# Antibody Fv variants against a CSD domain-containing protein

Target, a CSD domain-containing protein: MSSSLQTGTVKWFNEAKGFGFITPDDGSKDVFVNFNSIQGNRFQSLTEGEKVEFEVVDGPKGPQAQNVVHSAEVAKL

Starting Fv, numbered sequentially along each chain: VH: QVQLQESGPGLVKPSQTLSLTCSFSGFSLTNPRSGVGWIRQPSGKGLEWLAHITGRDVTFYNPSLKSRLTISKDTSKNQVSLKITSVTAADTAVYFCAHEDASTSALDYWGQGTLVTVSS VL: DIQMTQSTSSLSASVGDRVTITCRASQSVRNRLNWYQQKPGKAVKLLIYYASKLQSGVPSRFSGSGSGTDYTLTISSLQQEDFATYFCQQDLLSLLTFGQGTKLEIK

All structures, and all effects on binding, were computed rather than measured.

## Heavy-chain loops and CDR-L2

Round 1 tried heavy-chain R56G in CDR-H2, where the arginine had hydrogen-bonded to the backbone of target E15 and Q44. The predicted verdict was detrimental. The variant could not be placed reliably on the target, plausibly because glycine has no side chain to make those bonds.

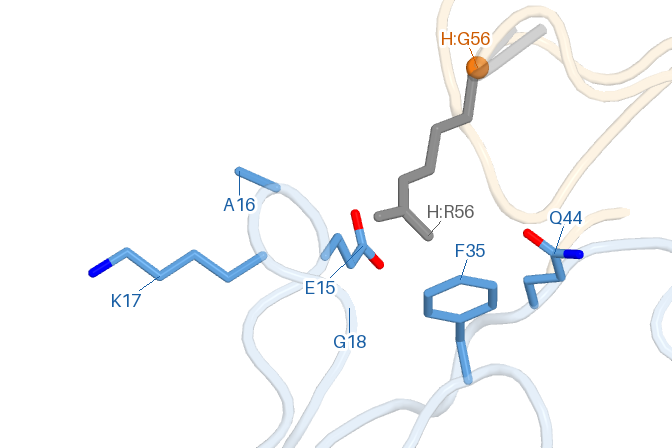
Heavy-chain R56G on the earlier pose near target E15 and Q44, with the old side chain gray, the new residue orange and target residues blue. Throughout, dashed lines are the polar contacts of just the one model drawn; the text counts only contacts that most of the models share.

Round 2 paired heavy-chain S34G with light-chain Y50H. The serine had grazed target F43, and the tyrosine had rested against target S71 and A72. Introduced into the incumbent, the pair produced a predicted loss in binding. No dependable complex emerged, and neither change could be blamed alone.

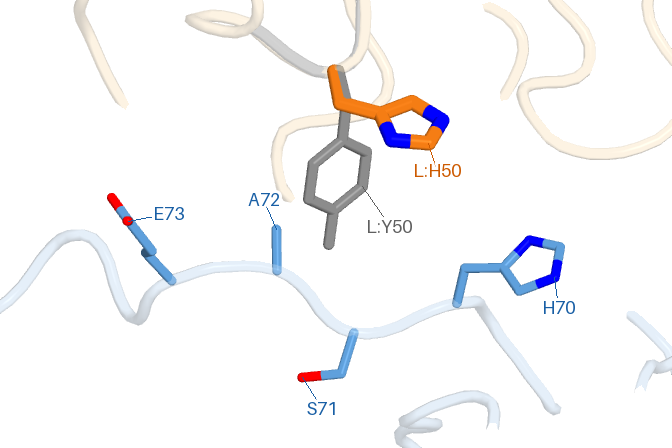
Light-chain Y50H on the earlier pose, near target S71 and A72.

Round 3 combined heavy-chain P32A and E100R. The proline had brushed target E15 and F43; the glutamate had salt-bridged target R42 and packed against F43. Under these changes, modelled binding was worse. The pose was uncertain, but an arginine facing target R42 may have replaced attraction with repulsion.

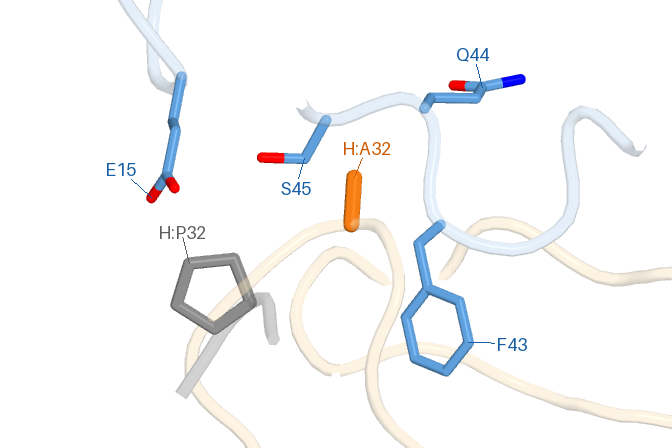
Heavy-chain P32A on the earlier pose, near target E15 and F43.

Round 4 made light-chain Y50P, removing the CDR-L2 ring that lay against target S71 and A72. So changed, the antibody was expected to bind more strongly, and it became the incumbent. Proline only skimmed target A72, so the contacts did not explain the gain.

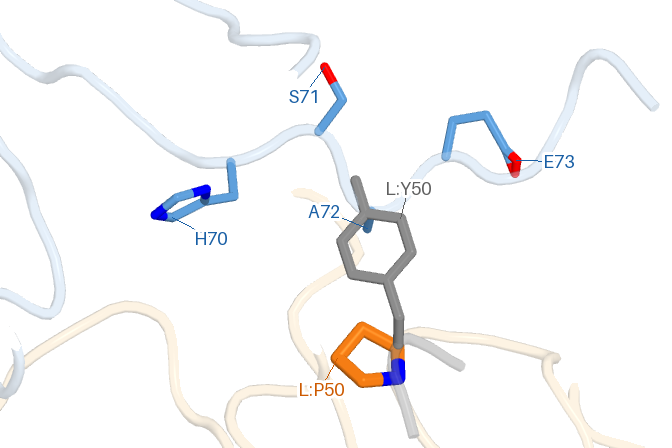
Light-chain Y50P beside target S71 and A72.

## Both chains around target R42 and F43

Round 5 combined heavy-chain R56G with light-chain P50Y and L93G. The arginine had packed against target E15 and bonded to its backbone; the proline had skimmed target A72, and the leucine target Q39 and G40. The computed verdict was strongly detrimental, with no trustworthy pose. R56G and tyrosine at light-chain 50 had each compared poorly before, so L93G was not necessarily responsible.

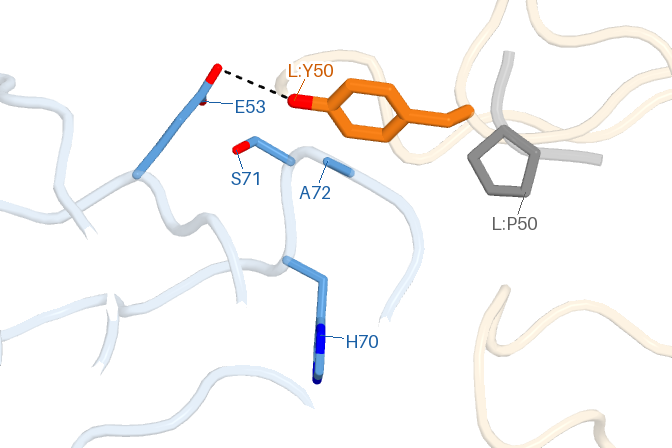
Light-chain P50Y beside target E53, S71 and A72.

Round 6 brought heavy-chain G35E together with light-chain R30H and L96M. The glycine had grazed target F43, and the leucine had leaned on target R42. The arginine had salt-bridged target E53, bonded to the N67 backbone and packed against L5 and V69. In the incumbent, the trio produced a large predicted loss. The complex was unresolved; histidine, shorter and mostly neutral, probably could not keep the salt bridge, and glutamate may have crowded heavy-chain position 35.

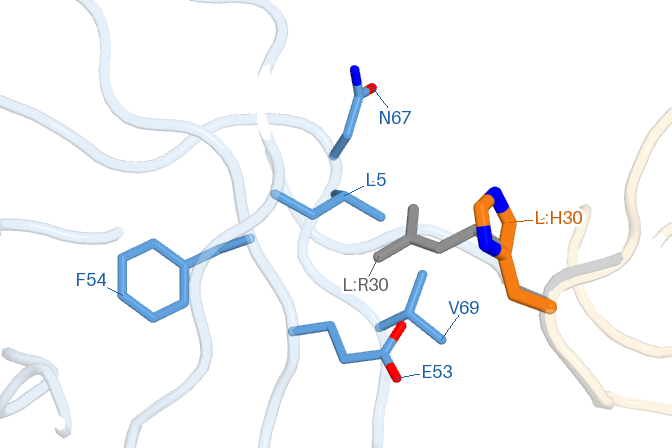
Light-chain R30H on the earlier pose, near target L5, E53, N67 and V69.

Round 7 tried heavy-chain S105L in CDR-H3, where the serine's backbone had hydrogen-bonded to target R42. Under S105L, predicted binding was better, and the change was kept. Leucine preserved that bond and added packing against target F43 and H70, while heavy-chain R56 gained a bond to the target F43 backbone. Burying a nonpolar side chain against these rings likely helped.

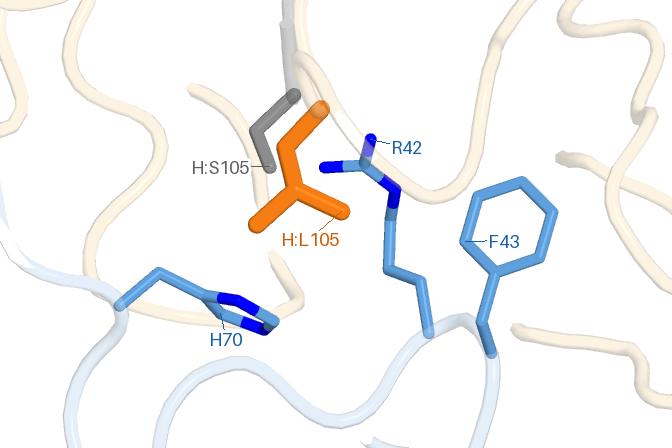
Heavy-chain S105L with target R42, F43 and H70.

Round 8 made heavy-chain S34L in CDR-H1, where serine lay at the fringe of target F43. With this change, the antibody was expected to bind less strongly. Leucine still hardly reached F43. Heavy-chain H52 gained packing on that ring and light-chain S94 bonded to the target R42 backbone, so the contacts left the loss unexplained.

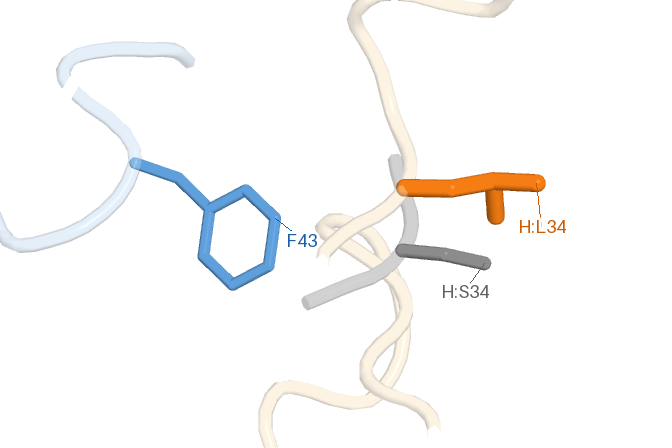
Heavy-chain S34L beside target F43.

## The edges of the interface

Round 9 combined heavy-chain F60Y with light-chain N31I and L92Y. The phenylalanine had no consistent contact, and the asparagine had brushed target A72. The leucine had packed against target Q39 and V69 and shared a backbone hydrogen bond with G40. The predicted verdict was strongly detrimental.

Heavy-chain Y60 reached target R42 and Q44, light-chain I31 met target K76, and light-chain D91 salt-bridged target R42. However, light-chain Y92 only grazed target G40, light-chain R30 lost target V69, and heavy-chain L105 lost target H70. The new contacts apparently could not make up for those disrupted.

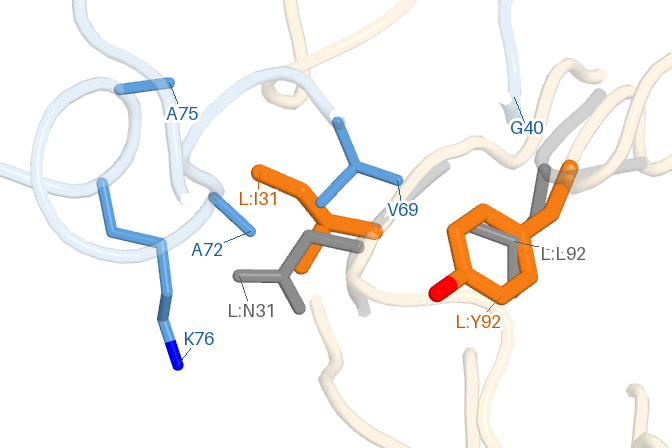
Light-chain N31I and L92Y near target G40, V69 and K76, with the earlier binder laid onto the new pose.

Round 10 tried heavy-chain R33L with light-chain N31L and L96Y. The arginine had hydrogen-bonded to and packed against target T47, the asparagine had brushed target A72, and the leucine had leaned on target R42. Added to the incumbent, these produced a large computed loss in binding. No reliable pose remained; a missing hydrogen bond or crowding beside target R42 could have contributed.

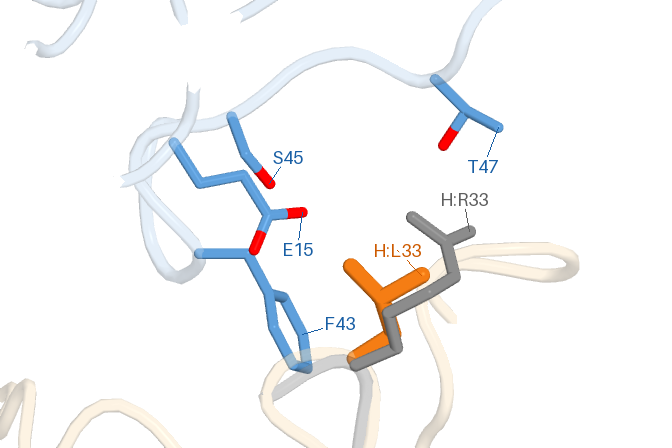
Heavy-chain R33L on the earlier pose, near target E15 and T47.

Round 11 paired heavy-chain S103L with light-chain L93S. The serine had only skimmed target T47, and the leucine target Q39 and G40. Under the pair, modelled binding was better, and both were carried forward. Heavy-chain L103 packed against target E50 and light-chain S93 grazed target G40, although heavy-chain R56 lost its bond to the target F43 backbone. Leucine's longer reach was a plausible cause, but neither change was tested alone.

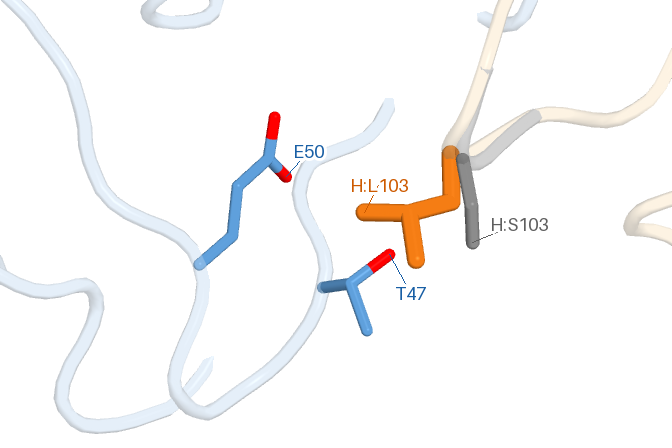
Heavy-chain S103L beside target T47 and E50.

## CDR-H1, CDR-L3 and CDR-L1

Round 12 made heavy-chain G35M, at a glycine in marginal contact with target F43. So changed, the antibody was expected to bind far less strongly, and its placement became uncertain. Together with round 6, this suggested that the position had no room for a long side chain, charged or nonpolar.

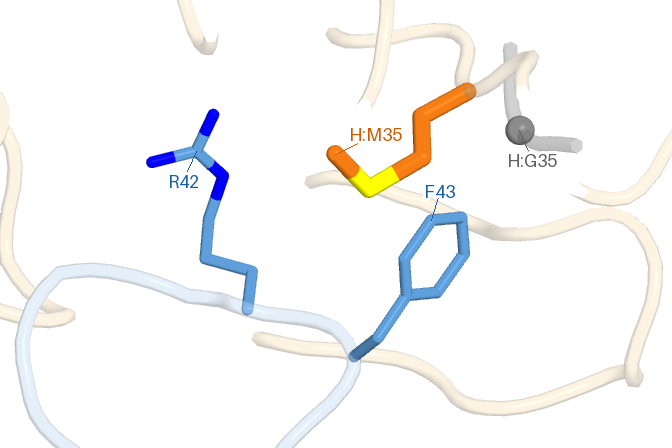
Heavy-chain G35M near target R42 and F43.

Round 13 tried light-chain S93T, where serine had lightly touched target G40. The change was predicted to be inconsequential, and serine stayed. Threonine made the same faint contact. Heavy-chain R56 regained its bond to the target F43 backbone while heavy-chain F60 lost packing against target N41 and R42, perhaps an even trade.

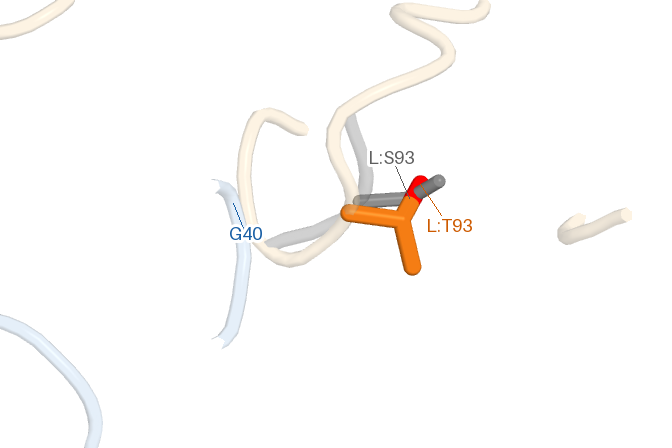
Light-chain S93T beside target G40.

Round 14 made light-chain R30Y, replacing the arginine that salt-bridged target E53 and lay against V69. Introduced into the incumbent, it produced a large predicted loss, with no dependable pose. Like histidine in round 6, tyrosine probably could not supply the positive charge and flexible reach that suited this acidic neighbor.

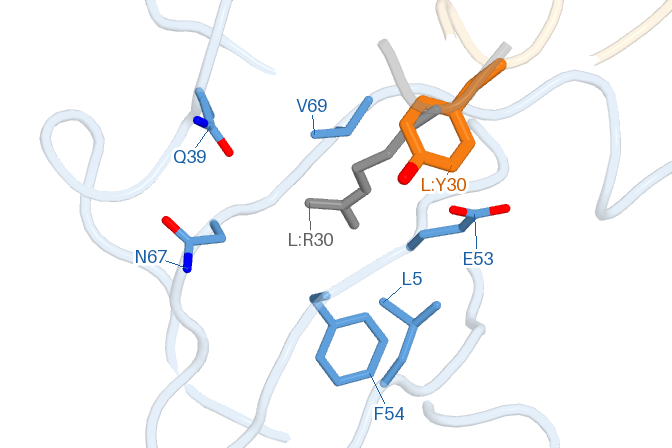
Light-chain R30Y near target E53, N67 and V69.

## The R42–F43 pocket and CDR-L2

Round 15 combined heavy-chain S34Y and E100S with light-chain P50Y. The serine had grazed target F43, the glutamate had salt-bridged target R42 and packed against F43, and the proline had by now settled against target A72. Under these changes, predicted binding was better, and all three entered the incumbent.

Heavy-chain Y34 scarcely met target F43, while heavy-chain S100 kept the F43 packing and hydrogen-bonded to target R42. Light-chain Y50 bonded to target E53 and S71 and packed against S71 and A72. Heavy-chain H52 gained contacts with target R42 and F43, though heavy-chain R33 lost target E15 and T47. No single change could take credit. Given round 4, tyrosine at light-chain 50 either depended on its surroundings or was offset by the other changes.

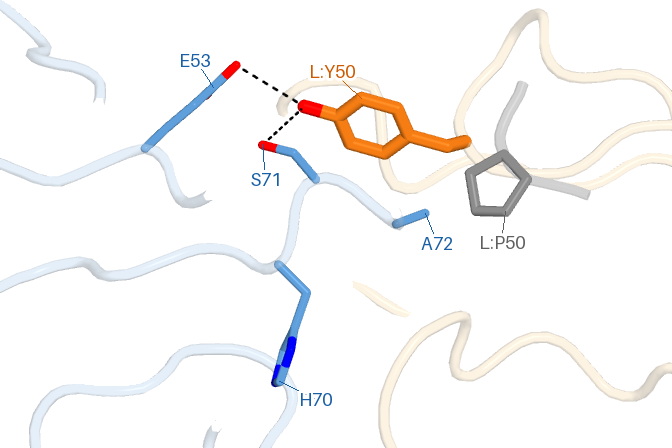
Light-chain P50Y with target E53, H70, S71 and A72.

Round 16 tried heavy-chain V58L, where valine had rested on target Q44. With leucine, the antibody was expected to bind about as strongly, so valine stayed. Leucine also reached target F43, and heavy-chain R33 recovered target E15 and T47, but heavy-chain R56 lost its bond to the target F43 backbone. These shifts may have cancelled out.

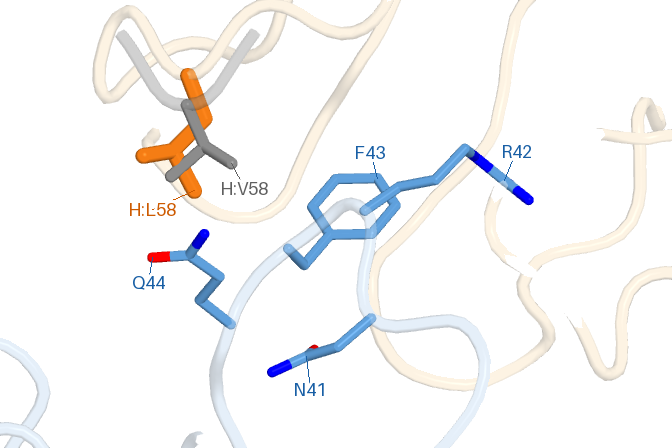
Heavy-chain V58L beside target F43 and Q44.

Round 17 made heavy-chain S100N, where serine had hydrogen-bonded to target R42 and packed against F43. The computed verdict was inconsequential, and the incumbent stood. Asparagine kept only the packing, and heavy-chain H52 lost its bond to the target R42 side chain, suggesting that those bonds were dispensable here.

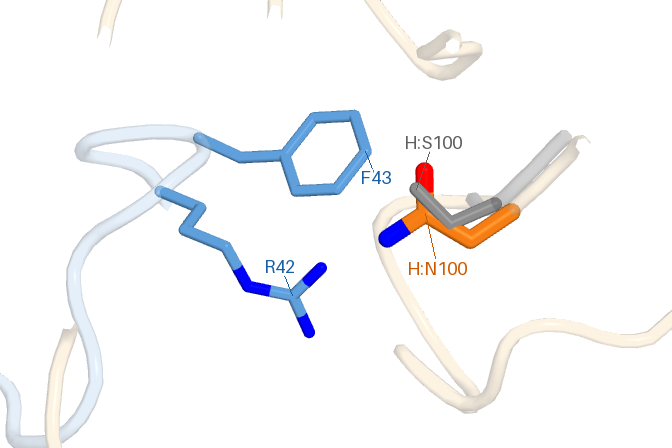
Heavy-chain S100N beside target R42 and F43.

## The whole interface

The round 15 design ranked highest, with predicted binding far better than the start. It carried heavy-chain S34Y, E100S, S103L and S105L and light-chain L93S, with light-chain 50 back at tyrosine.

Final Fv: VH: QVQLQESGPGLVKPSQTLSLTCSFSGFSLTNPRYGVGWIRQPSGKGLEWLAHITGRDVTFYNPSLKSRLTISKDTSKNQVSLKITSVTAADTAVYFCAHSDALTLALDYWGQGTLVTVSS VL: DIQMTQSTSSLSASVGDRVTITCRASQSVRNRLNWYQQKPGKAVKLLIYYASKLQSGVPSRFSGSGSGTDYTLTISSLQQEDFATYFCQQDLSSLLTFGQGTKLEIK

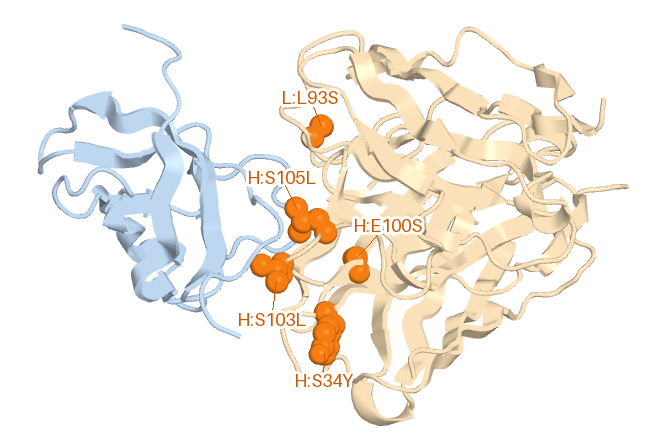
The final complex, with the target pale blue, the binder pale orange and side chains that differ from the start as orange spheres.

The predictions favored enclosing target R42 and F43 with aromatic and nonpolar side chains: heavy-chain H52, F60, A102 and L105, and light-chain L96. Leucine at heavy-chain 105 helped on its own, and leucine at 103 extended the packing. Heavy-chain 100 needed no negative charge, as serine and asparagine served about equally.

Around that core, they favored arginine at heavy-chain 56 for the target backbone and at light-chain 30 for target E53. Light-chain L92 held target Q39 and G40, and light-chain Y50 covered target S71 and A72, though proline was also viable there.

They disfavored losing either arginine, a long side chain at heavy-chain G35, and leucine at heavy-chain 34. Less certainly, since the changes came in groups, they argued against arginine at heavy-chain 100 and tyrosine at light-chain 92 or 96.